The target is a flavoprotein from Chitinophagaceae.

Target sequence: MSKNLLAISGSIRAHSANTSVLKSLQTFAPEDIYIHLYEGIDQFPHFNPDITDVAQLKPVNDFRDQLRKADGIIICTPEYAFGLPGVLKNALDWLVSSGEFTDKPTATISASPLVTGADKAHAQLIQTLKVMGAKIPAGASLTIPTILKKLDDHGRVNDQSTIDDLTDLIDTLVEQMNQPVSYEL

Starting minibinder sequence: SEEDEELLRELMKWYREMMRRFQAKNGPDRESPKAREYIAFLLDLMLEFVPPELEERLREMVRQ

The predicted pose of the binder on its target:
Amino acid sequence: MSKNLLAISGSIRAHSANTSVLKSLQTFAPEDIYIHLYEGIDQFPHFNPDITDVAQLKPVNDFRDQLRKADGIIICTPEYAFGLPGVLKNALDWLVSSGEFTDKPTATISASPLVTGADKAHAQLIQTLKVMGAKIPAGASLTIPTILKKLDDHGRVNDQSTIDDLTDLIDTLVEQMNQPVSYEL
Amino acid sequence: SEEDEELLRELMKWYREMMRRFQAKNGPDRESPKAREYIAFLLDLMLEFVPPELEERLREMVRQ
């Protein structure tokens, strides 16, 4: 009865607080939950619905295949200019019409060094995912303000309140994954 | 913009505190291999939050 989660960071940097948040979830998750961090959203072509060439779409189609296989999705994002990073928004644009998020249990996380915790980007992410049909349960969305103060000297999450909130988020997502599809809430 | 200036201020406050702690343990030399590696690590963490147009500005602030 193991479940597979696909984790997506809106940051492509080698050292990233948002990526570290996702990596820490493997420590807090129940033992029957496997979390895979997706890499490669920076390999996608700029969204253009006229592109049909299989070779150009290979990174996008690999991403789609991983999304289809996943029992749930977790996305963690910083904020640029009150919005999503362009690389993340571009990846989501490729998915609007193809249905991989339809009824997919999904959790959302945002993190910022500011007291706002990337709340504008977070709201944009939720709106985009809802348009795509994602199931985002109440309690599976977390904004992390002042994230840099919540990391140890090695960049790992070490703030107990944040660990508790992430644990609650994972438990909420797992509960949604165990429910029948398409109930209106 | 005012939002960009607040972001850079908060990042540099954090950076200076982390460097203060590092230097208390390791000495004040910013040019040692260990210091250069740590500065690069801290810079990567900060650059995650910075729009591309501000990246060089943050790098310059760290160099000073």

Every structure here is a computed model, and computation, not experiment, decides whether a change strengthens binding, weakens it or leaves it alone.

The first mutant, E48D in the binder's second helix, is computed to be unfavorable. E48 lies against target S11, S16, A17, N18 and P78, and hydrogen bonds to S16, N18 and the backbone of A17 and N18. Aspartate keeps the charge but is a carbon shorter. It gains a hydrogen bond to S11, but loses the one to the N18 backbone and packs only against S16. Reach therefore seems to matter here. The starting design remains the incumbent, the best design so far.

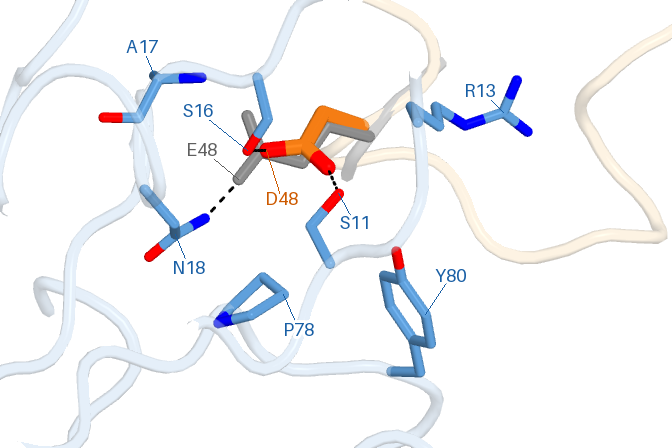
E48D with target S11, R13, S16, A17, N18, P78 and Y80, showing the old side chain in gray, the new one in orange and target residues in blue. In every panel, a dashed line is a polar contact in that particular model; some don't hold up in repeat predictions, and the text doesn't count them.

Pairing K25R with E48D also gives a mutant less likely to bind, by the model. In the first helix, arginine preserves lysine's salt bridge to target D153. D48 now lacks the bonds to the backbone of both A17 and N18, and binder D44 loses its salt bridge to target R13. Since E48D is unfavorable alone, we learn little about K25R.

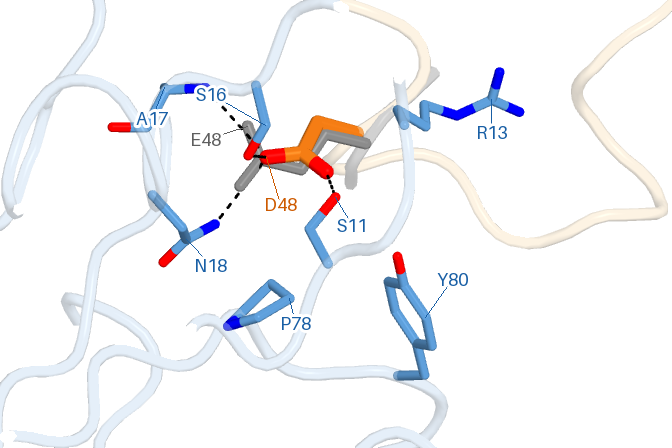
E48D with target S11, R13, S16, A17, N18, P78 and Y80.

F49R is computed to be strongly unfavorable. From the second helix, F49 sits among target A17, P78, S112, P113, I147 and L148, a largely nonpolar pocket. The mutant has no reliable bound arrangement, so its contacts are unknown, but burying a charge with no acidic partner would probably be costly.

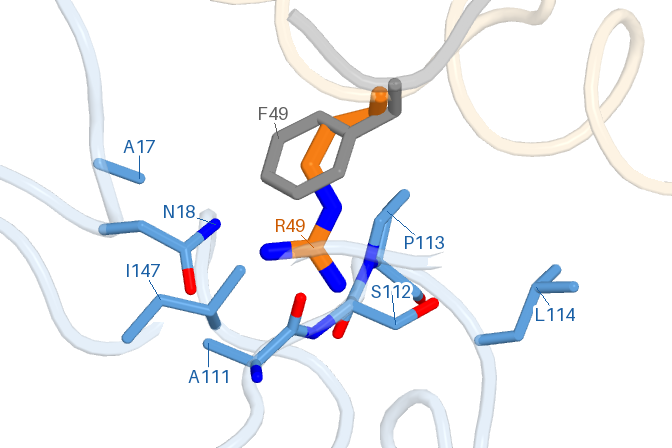
F49R, laid onto the earlier design's pose, with target A17, N18, A111, S112, P113, L114 and I147.

With F41L and L47I, both in the second helix, the binder is predicted to be less likely to bind. In the incumbent, F41 rests against target H15 and H154, and L47 against target R13. The mutant cannot be placed with confidence. Leucine gives up a flat ring suited to histidines, and isoleucine, branched next to the backbone, is less comfortable in a helix. Either could be responsible.

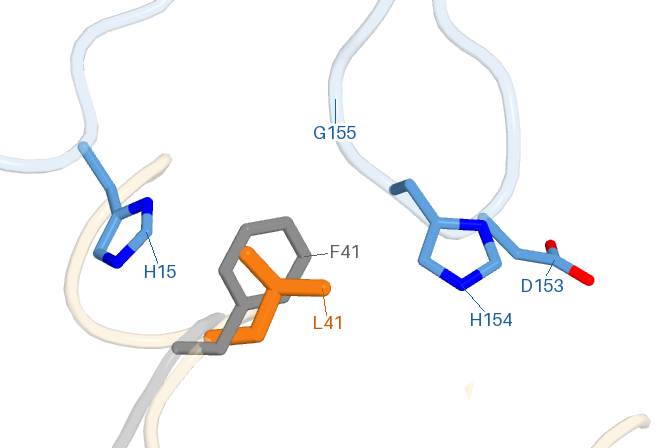
F41L with target H15, D153, H154 and G155.

The model rates D44I as much less likely to bind. D44, in the second helix, forms a salt bridge with target R13 and lies against H15. No trustworthy complex emerges for the mutant, but isoleucine cannot pair with arginine, which suggests that the charge is important.

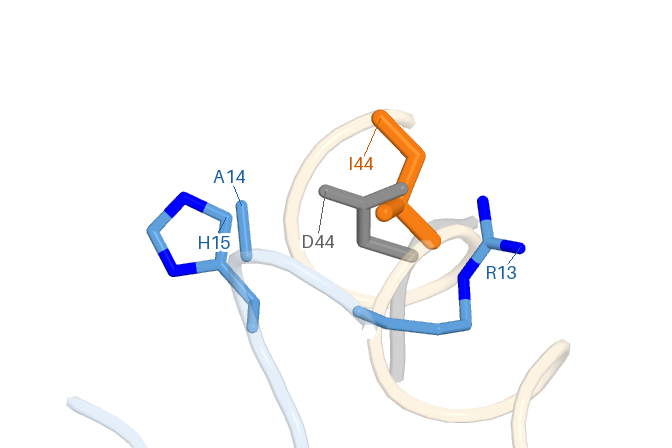
D44I, laid onto the earlier design's pose, with target R13, A14 and H15.

F49V is computed to be very unfavorable, and its placement is uncertain. Valine is nonpolar, but probably too short to span the pocket from target P78 to I147 and L148 as the ring does. Taken with the arginine result, this suggests that the site needs both bulk and nonpolar character.

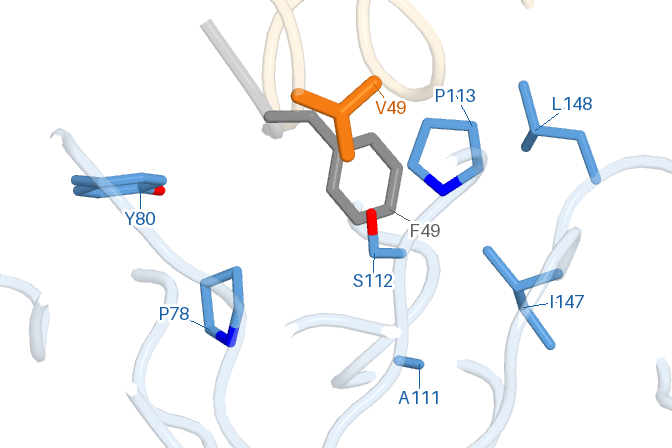
F49V with target P78, Y80, A111, S112, P113, I147 and L148.

L45D makes binding far less likely, by the model. L45 lies on the second helix against target H15 and S16, and the mutant yields no dependable pose. A neighboring histidine and serine do not necessarily call for a polar residue: aspartate offers less packing surface and would presumably have to shed water to fit here.

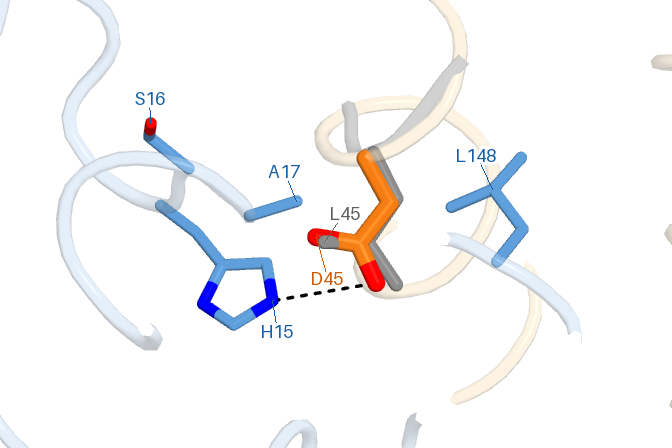
L45D with target H15, S16, A17 and L148.

The combination of K13E in the first helix and M46A in the second is computed to be favorable. Neither position touches the target consistently, before or after. Binder Y38 gains a hydrogen bond to the backbone of target D153, but it also does so in both E48D mutants, so the contacts give no clear explanation. Glutamate may suit the nearby target K149 better than lysine does, and alanine favors helices, but the two effects cannot be separated. Both substitutions are carried into the new incumbent.

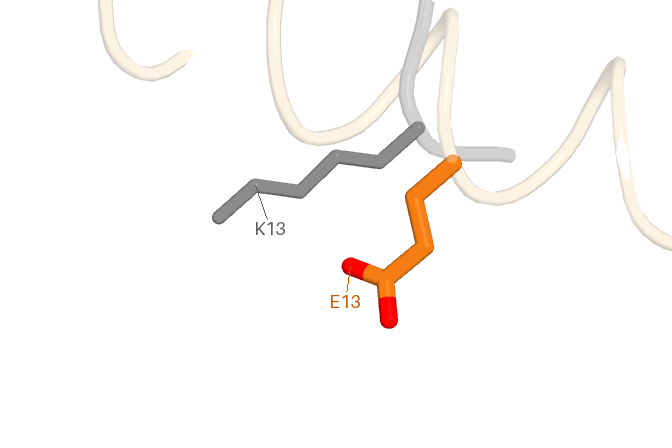
K13E, with no target residue close enough to be drawn.

E3D, near the start of the first helix, is more likely to bind, by the model. E3 rests against target F82 but brings its negative charge close to target E79. The shorter aspartate only grazes F82 and is no longer close to E79. Relief of repulsion plausibly outweighs the lost packing and a hydrogen bond that binder D44 no longer makes to the backbone of target H15. D3 joins the incumbent.

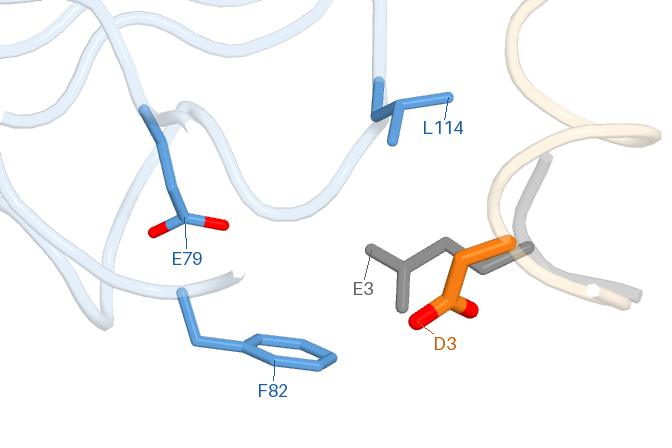
E3D with target E79, F82 and L114.

D44P together with F49L is computed to be highly unfavorable. In the incumbent, D44 pairs with target R13 and hydrogen bonds to H15, while F49 fills its pocket. The model finds no convincing pose for the mutant. Proline removes the charge and tends to disrupt a helix, and leucine is smaller than the ring it replaces, so the loss cannot be assigned to either alone.

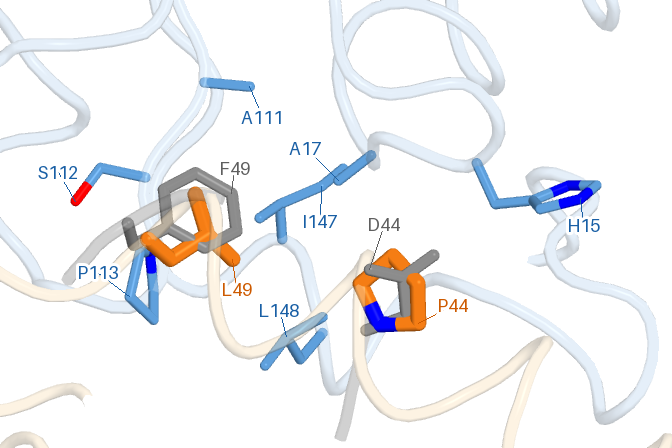
F49L and D44P with target H15, A17, A111, S112, P113, I147 and L148.

Y38F with F41W, both on the second helix, is computed to be favorable. Y38 only brushes target D153, whereas F38 settles against it. W41 keeps the old contacts with target H15 and H154 and extends to D153 and G155. Binder W14 also gains packing against target K149, although D44 loses a backbone hydrogen bond with target R13 and E48 loses contact with target P78. Broader aromatic coverage of the D153 loop is a reasonable explanation, with the credit belonging to the pair. This mutant becomes the incumbent.

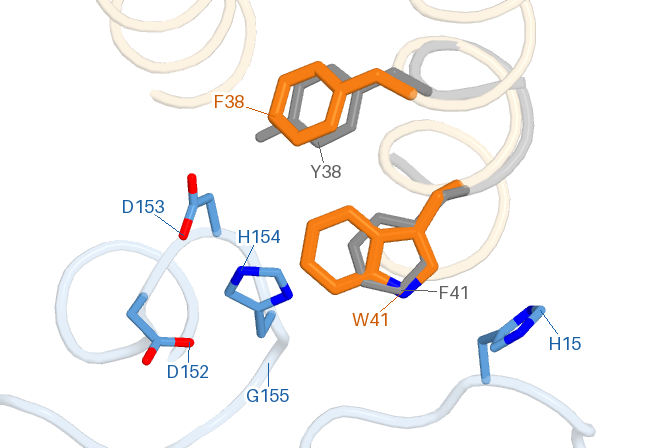
F41W and Y38F with target H15, D152, D153, H154 and G155.

A24D in the first helix, combined with D29R in the following loop, is far less likely to bind, by the model. Neither original residue has a lasting target contact, and the mutant has no reliable pose, so contacts do not explain the result. The substitutions may disturb the binder's own fold.

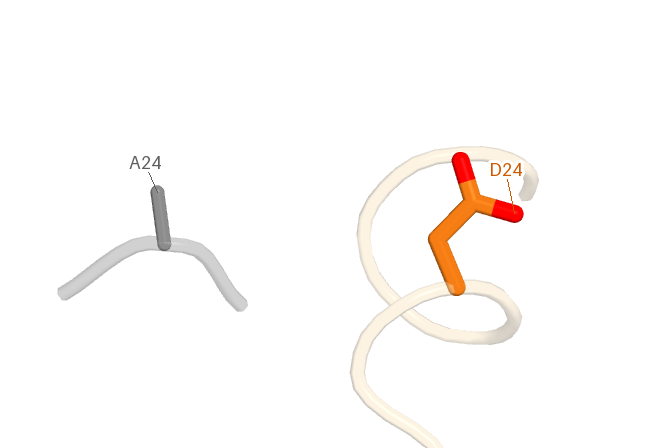
A24D, laid onto the earlier design's pose, with no target residue close enough to be drawn.

For F38L with F49V, the prediction is strongly unfavorable. The mutant removes the ring against target D153 and the ring in the nonpolar pocket, and its placement is uncertain. F49V alone caused a large predicted loss earlier, so we cannot tell whether leucine is tolerated at position 38.

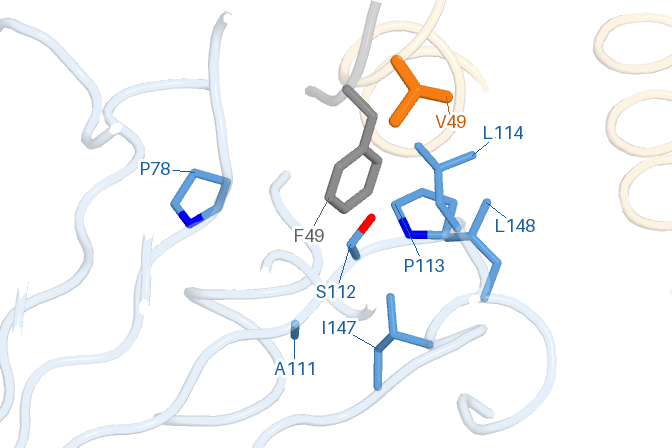
F49V with target P78, A111, S112, P113, L114, I147 and L148.

E6A with D44F is computed to be much less likely to bind. In the first helix, E6 lies against target L114, which alanine hardly reaches. F44 still packs against target H15, but the hydrogen bond to it and the salt bridge to R13 are gone. Binder F49 also loses contact with target I147. E6A may contribute, but the result agrees with D44I: nonpolar packing seems a poor replacement for this acid.

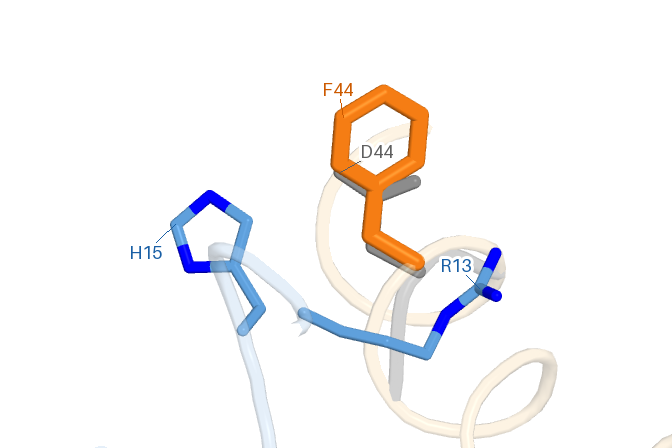
D44F with target R13 and H15.

L7E, in the first helix, is computed to be very unfavorable. Leucine packs against target L114, whereas glutamate contacts P113 instead. Further along the helix, binder E13 loses a salt bridge that it makes to target K149 in the incumbent, and W14 loses its packing on the same lysine. A charge on this nonpolar patch probably unsettles the way the helix sits.

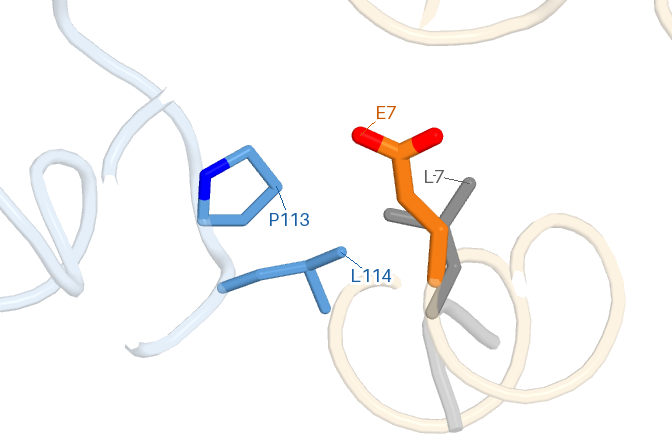
L7E with target P113 and L114.

The mutant carrying E10F and L47I is much less likely to bind, by the model. In the first helix, position 10 trades a salt bridge to target K149 for packing on L114, while I47 touches target R13 more than leucine did. Binder D44 and E48 gain hydrogen bonds, but E48 loses its bond to the backbone of target N18, E6 leaves target L114, and W14 leaves K149. The lost charge pair is a plausible cause, though L47I has now appeared in two unfavorable mutants and may share the blame.

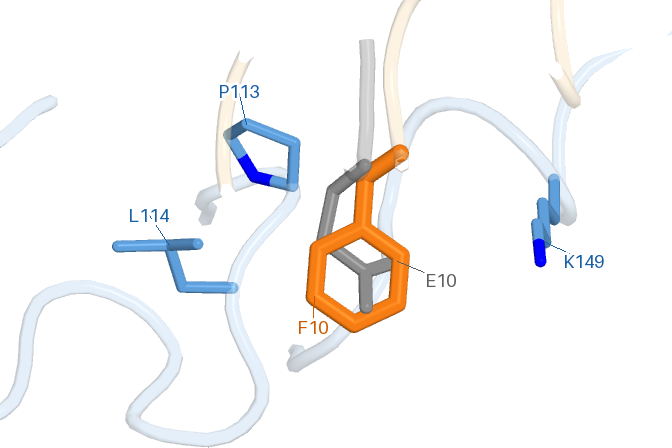
E10F with target P113, L114 and K149.

E48D, now made on the current incumbent, is again computed to be unfavorable. Aspartate hydrogen bonds to target S11, S16 and Y80, but gives up glutamate's bonds to N18 and to the backbone of A17 and N18. Every D48 mutant has lost the bond to the N18 backbone, which supports the inference that the longer side chain is needed to reach it.

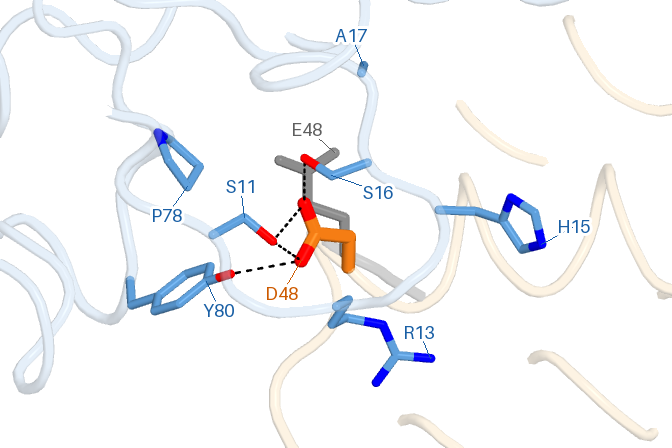
E48D with target S11, R13, H15, S16, A17, P78 and Y80.

D3E with L45M is computed to be roughly neutral. E3 packs against target F82 and L114 but again approaches the like charge of E79. M45 keeps leucine's contacts with target H15 and S16 and adds A17, while binder W14 loses its packing on target K149. Since aspartate was favored at position 3 earlier, methionine might be offsetting a cost there, but it is not tested alone. The incumbent stays.

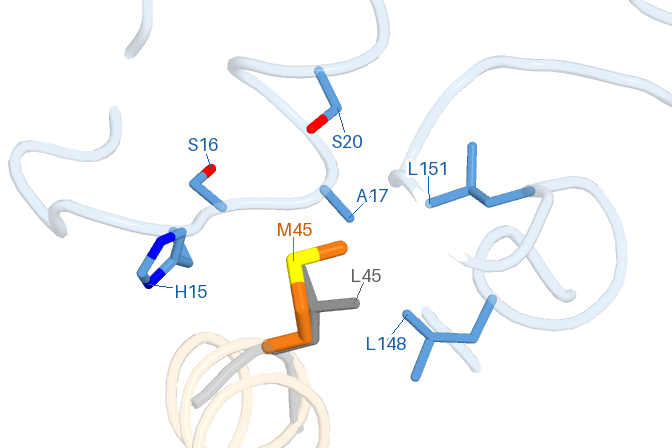
L45M with target H15, S16, A17, S20, L148 and L151.

The best design overall carries E3D, K13E, Y38F, F41W and M46A. By the model, it is far more likely to bind than the starting design, and its interface is predicted with confidence.

Final sequence: SEDDEELLRELMEWYREMMRRFQAKNGPDRESPKAREFIAWLLDLALEFVPPELEERLREMVRQ

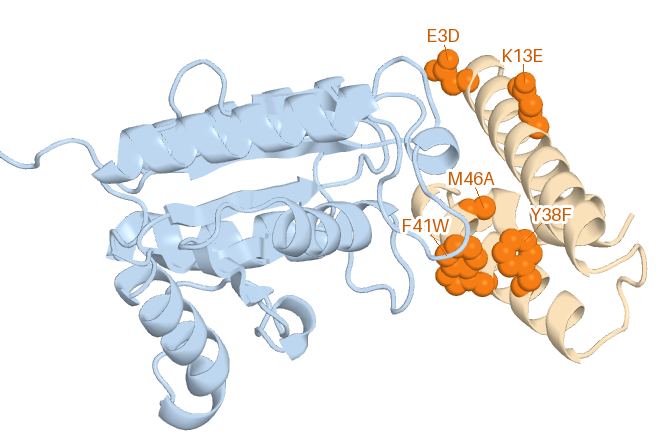
The whole final complex, with the target in pale blue, the binder in pale orange and side chains that differ from the start as orange spheres.

Against this target, the predictions favor a second helix with phenylalanine at 49 in the pocket around target P113, I147 and L148, glutamate at 48 reaching target S16, A17 and N18, and aspartate at 44 paired with target R13. They also favor a sizable nonpolar side chain at 45 and, as a pair, F38 and W41 against target H15 and the D153 loop.

On the first helix, they favor leucine at 7 against target L114 and the shorter acid at 3, clear of target E79. The best model also has acids at 10 and 13 paired with target K149, although neither is tested alone. Binder L11, W14 and M18, never varied, pack against target P113, L148 and D153 respectively.

The predictions argue against charge at 7, 45 or 49, a small side chain at 49, a shorter acid at 48 and a nonpolar residue at 44. Positions without steady target contacts also need care, since substitutions there accompany both a predicted gain and a large predicted loss.